Side-chain requirements of a minibinder against an ArsR-type helix-turn-helix domain

The surface covered by the binder consists of two short helices, the loop that joins them and a neighbouring pair of strands. It combines a small nonpolar patch with several serines and a rim of mostly basic side chains. The target is an HTH arsR-type domain-containing protein, and the binder is a helical minibinder of 84 residues.

Target sequence: MSAARDQGHVLDPRQAQALKKKMKPEPVLRELSETFKALGDLTRTRIIFLLSQAELSVGDVAQILVLSPSAVSHQLRLLRNLHLVKVRRQGKTSFYCLDDQHIENLFREGLRHVAER

Starting binder sequence: MSEKLKKLKKAALEYLEFKMKKEKDSPEYEDLKDLYEYVKTYEYESEEEFREDMEDLFEAMAKRYGPDDEYREEFEELIEKATS

The predicted pose of the binder on its target:
Amino acid sequence: MSAARDQGHVLDPRQAQALKKKMKPEPVLRELSETFKALGDLTRTRIIFLLSQAELSVGDVAQILVLSPSAVSHQLRLLRNLHLVKVRRQGKTSFYCLDDQHIENLFREGLRHVAER
Amino acid sequence: MSEKLKKLKKAALEYLEFKMKKEKDSPEYEDLKDLYEYVKTYEYESEEEFREDMEDLFEAMAKRYGPDDEYREEFEELIEKATS
């Protein structure tokens, strides 16, 4: 008890080193950072919400959100490259949905956070 | 960018210019203008990527403005001419 309070800082060197060793590799944290950055856009958030509810084409999303087809296609390609959505071709039409359950859970928890404030 | 991709992109831009002139007083004009600028500026990495994007974009145009097959058929004809 008293030894910990006598130190000039909140962490001793062993605790600091242990935390440093727990740090995730920078490429992993960078990818996570890009994921959050993508989610921080209102248009992309609206698209992601729709795709959490149904598998949709570019035309479906553009119609529902009243966005230009080019704007929707651009956003879906960005989300696909970040592995937030995935695509399935059926004939000559692409249908999009959320990439996996982890992305669905991340978005749902964000919605719960906002609703509980 | 491949020579075939350059020809396909040029054909798509020419088609969109044609549609913009035809539809300049129609509600779809602004979407056609946005689509033209998108196709003009987007850097496609392959012919497959380009073709899939065009199919999806024209599906969206047809769904909004109809009829369902007009944009697809007109685009397919233009692409056939450009690559023959």

All structures and outcomes here are computed, so statements about binding describe predicted interface quality without experimental support. In the starting model, the binder's third helix lies across the site, flanked by contacts from its second and fourth helices. Each variant is made from the best design so far and compared with it.

The first variant is Asp53→Glu/Glu76→Asp. Asp53, in the third helix, hydrogen-bonds to target Ser73 and forms a salt bridge with Arg77, while Glu76, in the fourth, pairs with target Lys92. The combination is predicted to boost binding and is carried forward. Both new residues keep those polar partners, and binder Tyr42 gains a hydrogen bond to target Arg77, although binder Glu59 loses contacts. Altered reach may suit the charge pairs better, but neither edit can be credited alone.

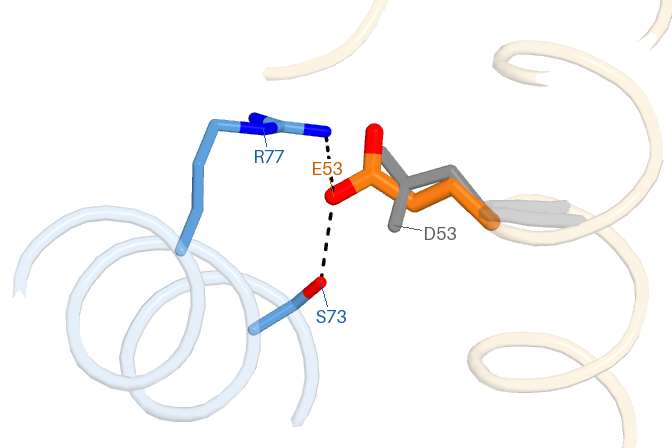
Asp53→Glu beside target Ser73 and Arg77, with the old side chain in gray, the new one in orange and target residues in blue. The close-ups each come from a single predicted structure, whose polar contacts are dashed; only those that persist from model to model count as bonds in the text.

Asp34→Gln changes a second-helix residue that rests against target Ser68. The variant is expected to be a weaker binder and is dropped. Gln34 does hydrogen-bond to Ser68, so the lost charge or added length may cost more than that bond returns.

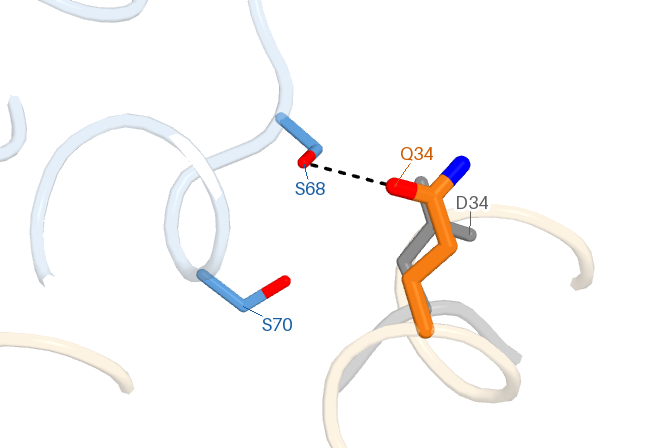
Asp34→Gln with target Ser68 and Ser70.

One turn earlier, Asp31→Leu replaces a side chain touching target Ser68 and Pro69. It scores below the best design so far. Leucine keeps only the proline contact, and other contacts rearrange along the interface. A small polar residue may be better suited beside the serine.

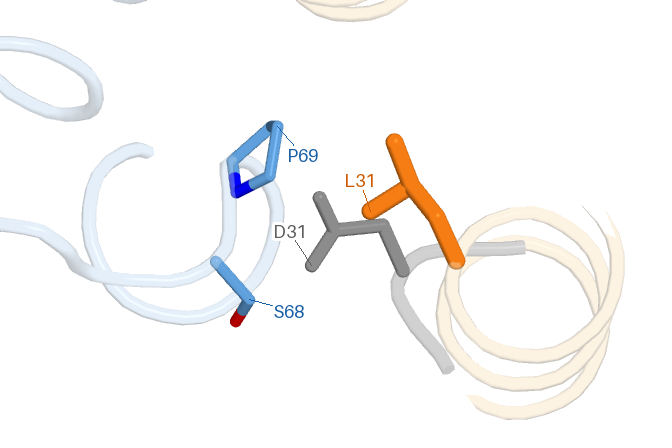
Asp31→Leu with target Ser68 and Pro69.

Ala60→Val/Arg64→Met alters the third helix, where Ala60 nestles against target Val58 and Pro69 and Arg64 hydrogen-bonds to the backbone of target Ala62 and Leu67. The predicted loss is large, and the model cannot place the binder reliably. Valine may crowd the nonpolar patch, and methionine cannot replace arginine's hydrogen bonds, but the two effects are not separated.

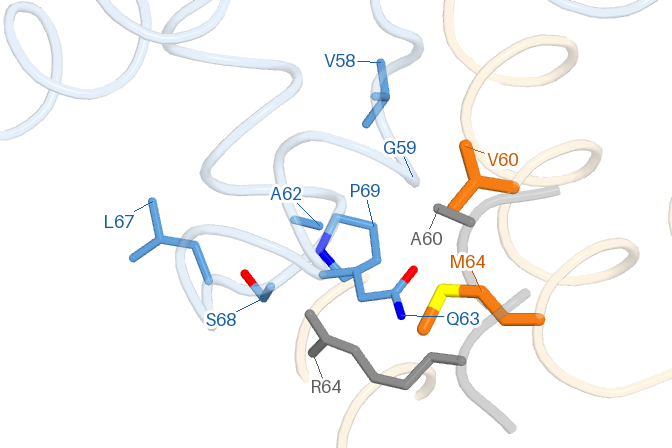
Ala60→Val/Arg64→Met with target residues including Val58, Ala62, Leu67 and Pro69.

Arg72→Gly removes a fourth-helix side chain that only grazes target Lys92. Predicted binding is essentially unchanged, and Arg72 stays. Glycine makes no lasting contact, which suggests that the interface depends little on this position.

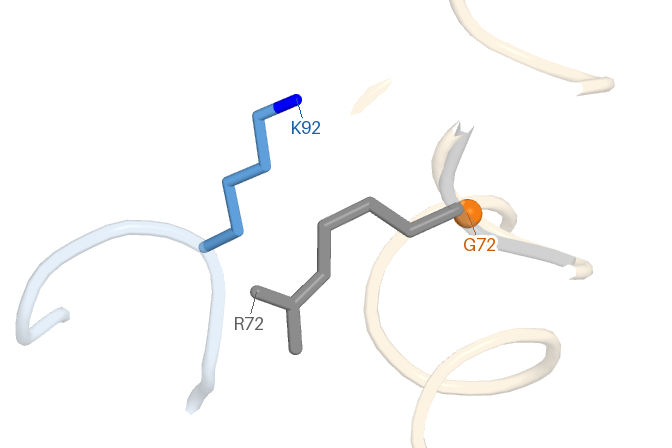
Arg72→Gly with target Lys92.

Glu52→Tyr/Asp56→Leu replaces two third-helix acids facing the target's strands. Glu52 lies against target Arg89 and bonds to it through its own backbone, while Asp56 pairs with that arginine, hydrogen-bonds to Ser94 and touches Val58. By the model, this variant is less likely to bind. The binder adopts a different pose, with Leu56 against target Lys24 and Val28 and Tyr52 lacking a steady partner. Losing the polar network around Asp56 could explain the move, though the tyrosine may contribute.

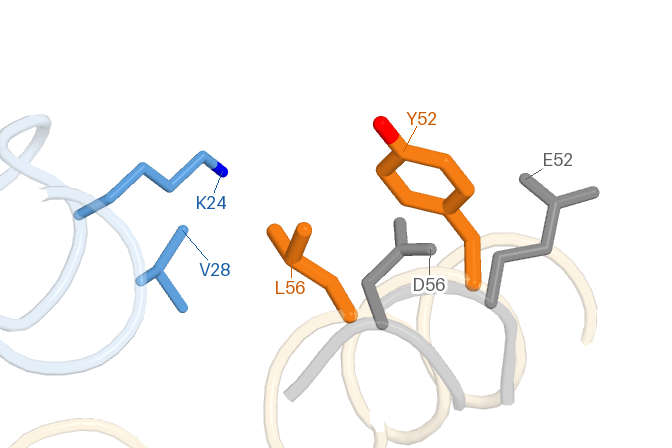
Glu52→Tyr/Asp56→Leu with target Lys24 and Val28, the old binder superposed on the new pose.

In Glu52→Gly/Glu53→Tyr, the residue beside target Arg89 changes together with the one bonded to target Ser73 and Arg77. The variant scores far below the best design so far, and no dependable arrangement of the complex emerges. Glycine may loosen the helix, while tyrosine puts a neutral ring where a salt bridge stood, and either could be responsible.

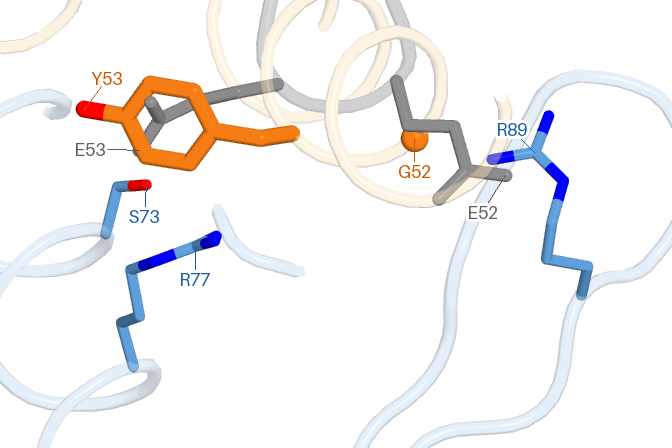
Glu52→Gly/Glu53→Tyr with target Ser73, Arg77 and Arg89.

Glu52→Trp changes only the residue lying against target Arg89. The result is a predicted gain, and the edit is kept. Trp52 also lies against the arginine, while binder Glu59 recovers hydrogen bonds to target Ser57 and Gly59 and binder Asp34 gains one to target Ser70. The broad indole ring may offer arginine a favourable surface, although the distant adjustments could also matter.

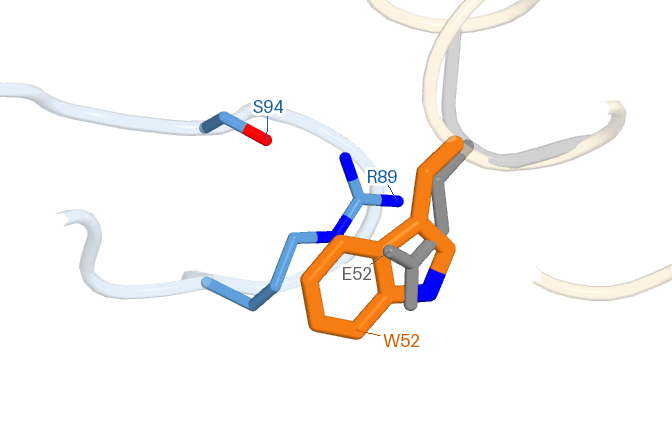
Glu52→Trp with target Arg89 and Ser94.

Trp52→Phe/Glu59→Phe shrinks the ring at target Arg89 and replaces a third-helix glutamate. Glu59 hydrogen-bonds to target Ser57 and the backbone of Gly59, touches Thr93 and sits near the like-charged Asp60. The pair is predicted to diminish binding greatly. Phe52 still meets Arg89, but Phe59 lies against target Lys92 without the glutamate's bonds, and contacts with target Val58 are lost. This points toward position 59 without isolating it.

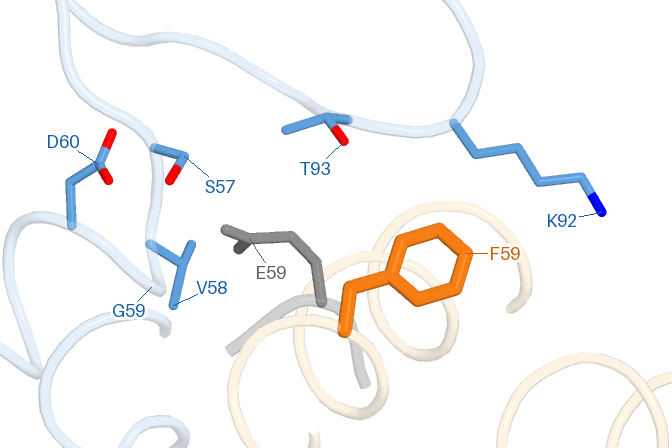
Glu59→Phe with target residues including Ser57, Gly59 and Lys92.

Trp52→Glu/Lys63→Ser restores the original residue at target Arg89 and shortens a third-helix lysine that pairs with target Asp60 and touches Gly59 and Gln63. A weaker binder is expected. Glu52 remains against the arginine, whereas Ser63 finds no steady partner. Since tryptophan has already scored above glutamate, its removal may be explanation enough.

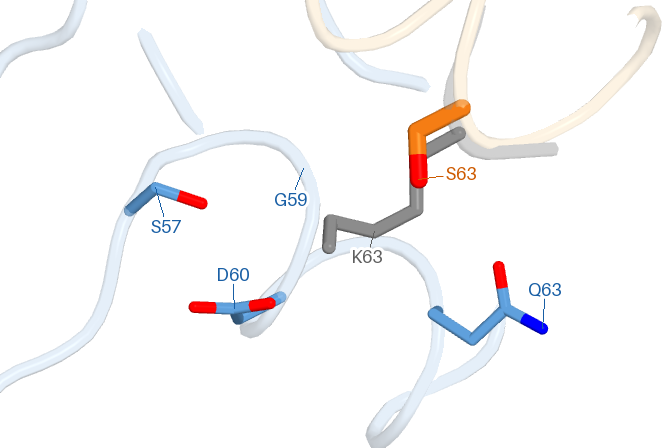
Lys63→Ser with target Ser57, Gly59, Asp60 and Gln63.

Lys63→Thr changes the partner of target Asp60 with Trp52 in place. The variant scores about level with the best design so far and is not adopted. Thr63 touches only target Gly59, so the salt bridge appears dispensable.

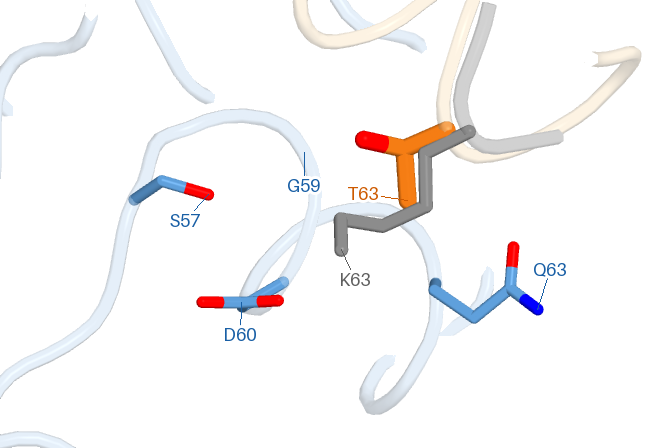
Lys63→Thr with target Ser57, Gly59, Asp60 and Gln63.

Glu55→Tyr replaces a third-helix acid that forms a salt bridge with target Arg89 and touches Lys92. The edit is predicted to boost binding and is carried forward. Tyr55 and Trp52 now both lie against target Lys92, and binder Asp56 loses its salt bridge to Arg89 but gains a hydrogen bond to target Tyr96. Aromatic packing along the long lysine side chain, together with the new bond, may outweigh the lost charge pairs.

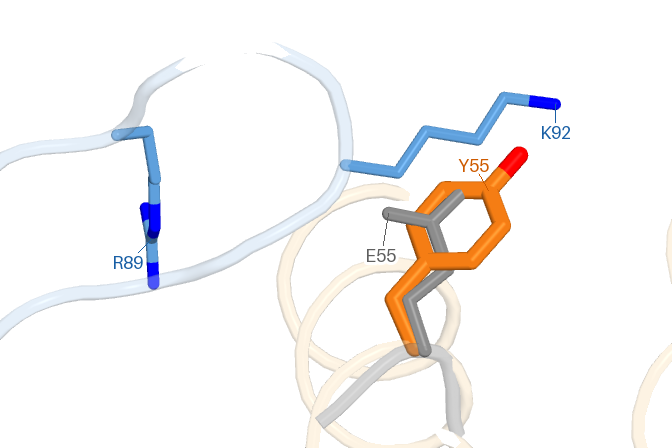
Glu55→Tyr with target Arg89 and Lys92.

Early in the third helix, Glu49→Asp shortens an acid paired with target Arg77. The prediction hardly moves, and Glu49 is retained. Aspartate forms the same salt bridge, suggesting that either length serves here.

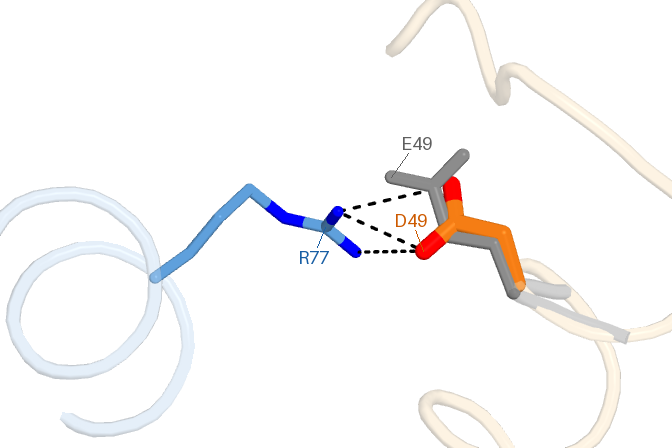
Glu49→Asp with target Arg77.

Asp56→Gln alters the residue that now touches target Val58 and hydrogen-bonds to Ser94 and Tyr96. The model rates the variant less likely to bind. Gln56 keeps the Val58 and Tyr96 contacts but bonds to target Ser73 in place of Ser94. A short, charged side chain probably fits better against the strands, consistent with the earlier variant containing Leu56.

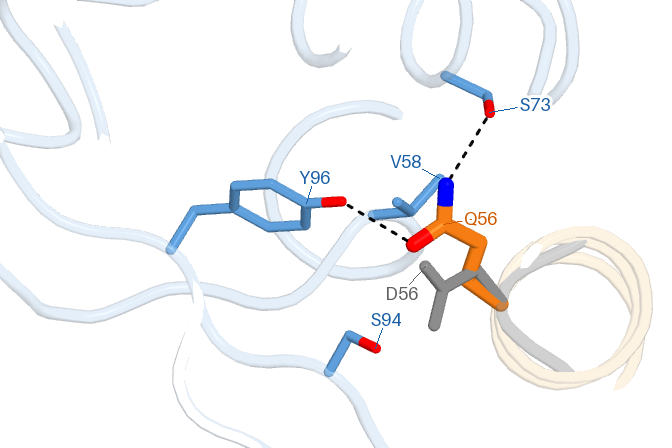
Asp56→Gln with target Val58, Ser73, Ser94 and Tyr96.

Ala60→Thr enlarges the residue seated against target Val58 and Pro69. A large predicted loss follows. Threonine keeps the proline contact and hydrogen-bonds to the backbone of target Gly59, but it leaves Val58, and binder Asp56 loses its bond to target Tyr96. Together with the variant containing Val60, this suggests too little room for a branched side chain.

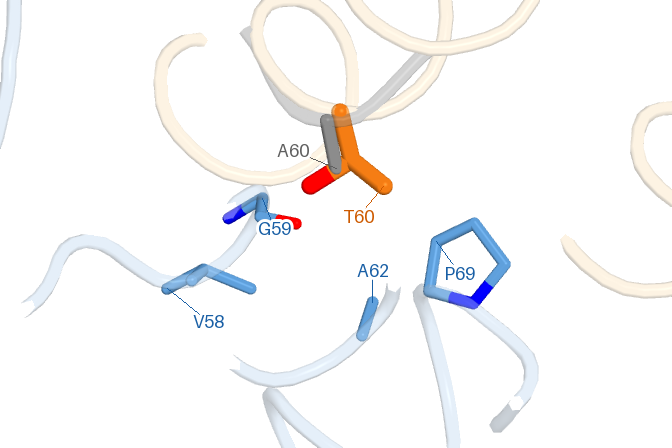
Ala60→Thr with target Val58, Gly59, Ala62 and Pro69.

Lys63→Ser, this time alone, removes the lysine that touches target Gly59 and pairs with Asp60. Expected binding is about the same, and Lys63 stays. Serine only brushes target Gly59 and Gln63. The earlier loss with Trp52→Glu/Lys63→Ser therefore probably comes from position 52, although that design lacks Tyr55.

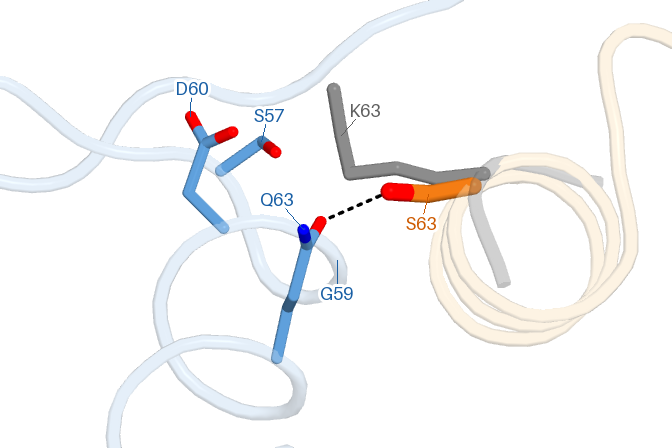
Lys63→Ser with target Ser57, Gly59, Asp60 and Gln63.

Glu59→Trp replaces the acid bonded to target Ser57 and the backbone of Gly59. The variant is expected to be a much weaker binder. Like phenylalanine before it, tryptophan gives up these bonds and rests against target Lys92. Gly59 lies at the start of a target helix, where exposed backbone amides suit a carboxylate, which may explain why neither ring substitutes.

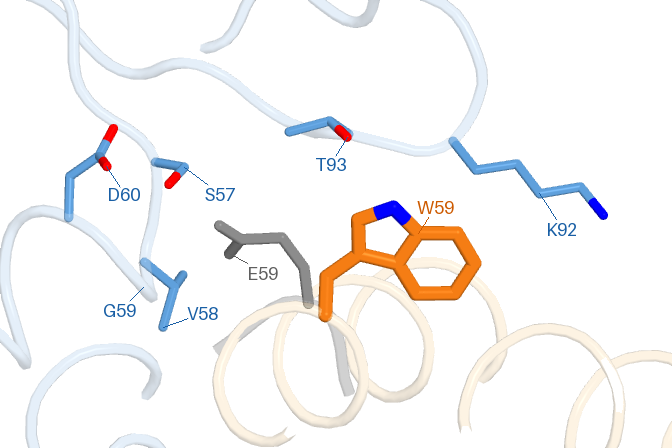
Glu59→Trp with target residues including Ser57, Gly59 and Lys92.

Asp31→Tyr changes a residue now only in faint contact with target Ser68 and Pro69. It is predicted to diminish binding. The ring settles on Pro69, but binder Asp34 loses its bond to target Ser68, and binder Arg64 loses its hold on the target backbone. As with leucine, a bulkier, less polar residue here seems to disturb other contacts.

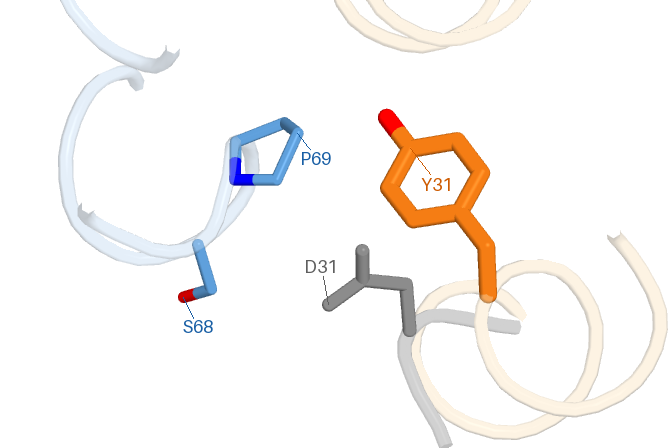
Asp31→Tyr with target Ser68 and Pro69.

The best design overall carries Glu52→Trp/Asp53→Glu/Glu55→Tyr/Glu76→Asp. It scores far above the starting design, and its interface is predicted with confidence.

Final binder sequence: MSEKLKKLKKAALEYLEFKMKKEKDSPEYEDLKDLYEYVKTYEYESEEEFRWEMYDLFEAMAKRYGPDDEYREEFDELIEKATS

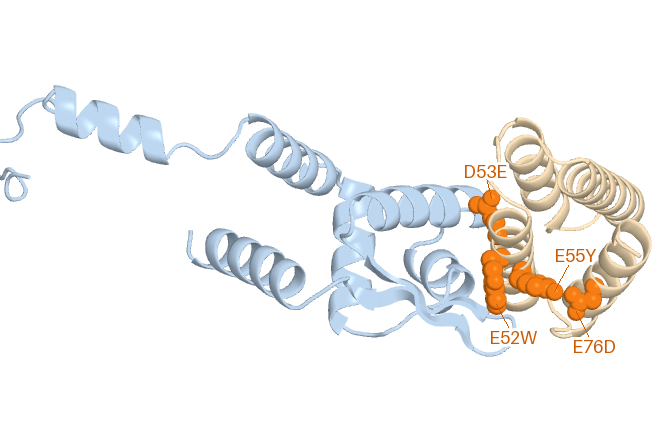
The final complex, with the target in pale blue, the binder in pale orange and side chains that differ from the start as orange spheres.

The predictions favor a binder whose third helix carries the interface. At its centre they prefer a small alanine at position 60 against target Val58 and Pro69, aspartate at 56 facing target Ser94 and Tyr96, and glutamate at 59 reaching target Ser57 and the Gly59 backbone. Tryptophan at 52 and tyrosine at 55 suit the rim formed by target Arg89 and Lys92. Acids at 49 and 53 pair with target Arg77, and binder Arg64 bonds to the target backbone, although the need for these groups is not tested individually. Binder positions 63 and 72 tolerate smaller residues. The model disfavors branching at 60, aromatic rings at 59, glutamine in place of aspartate at 34 or 56, and bulky residues at 31, even where the new side chain makes a contact of its own.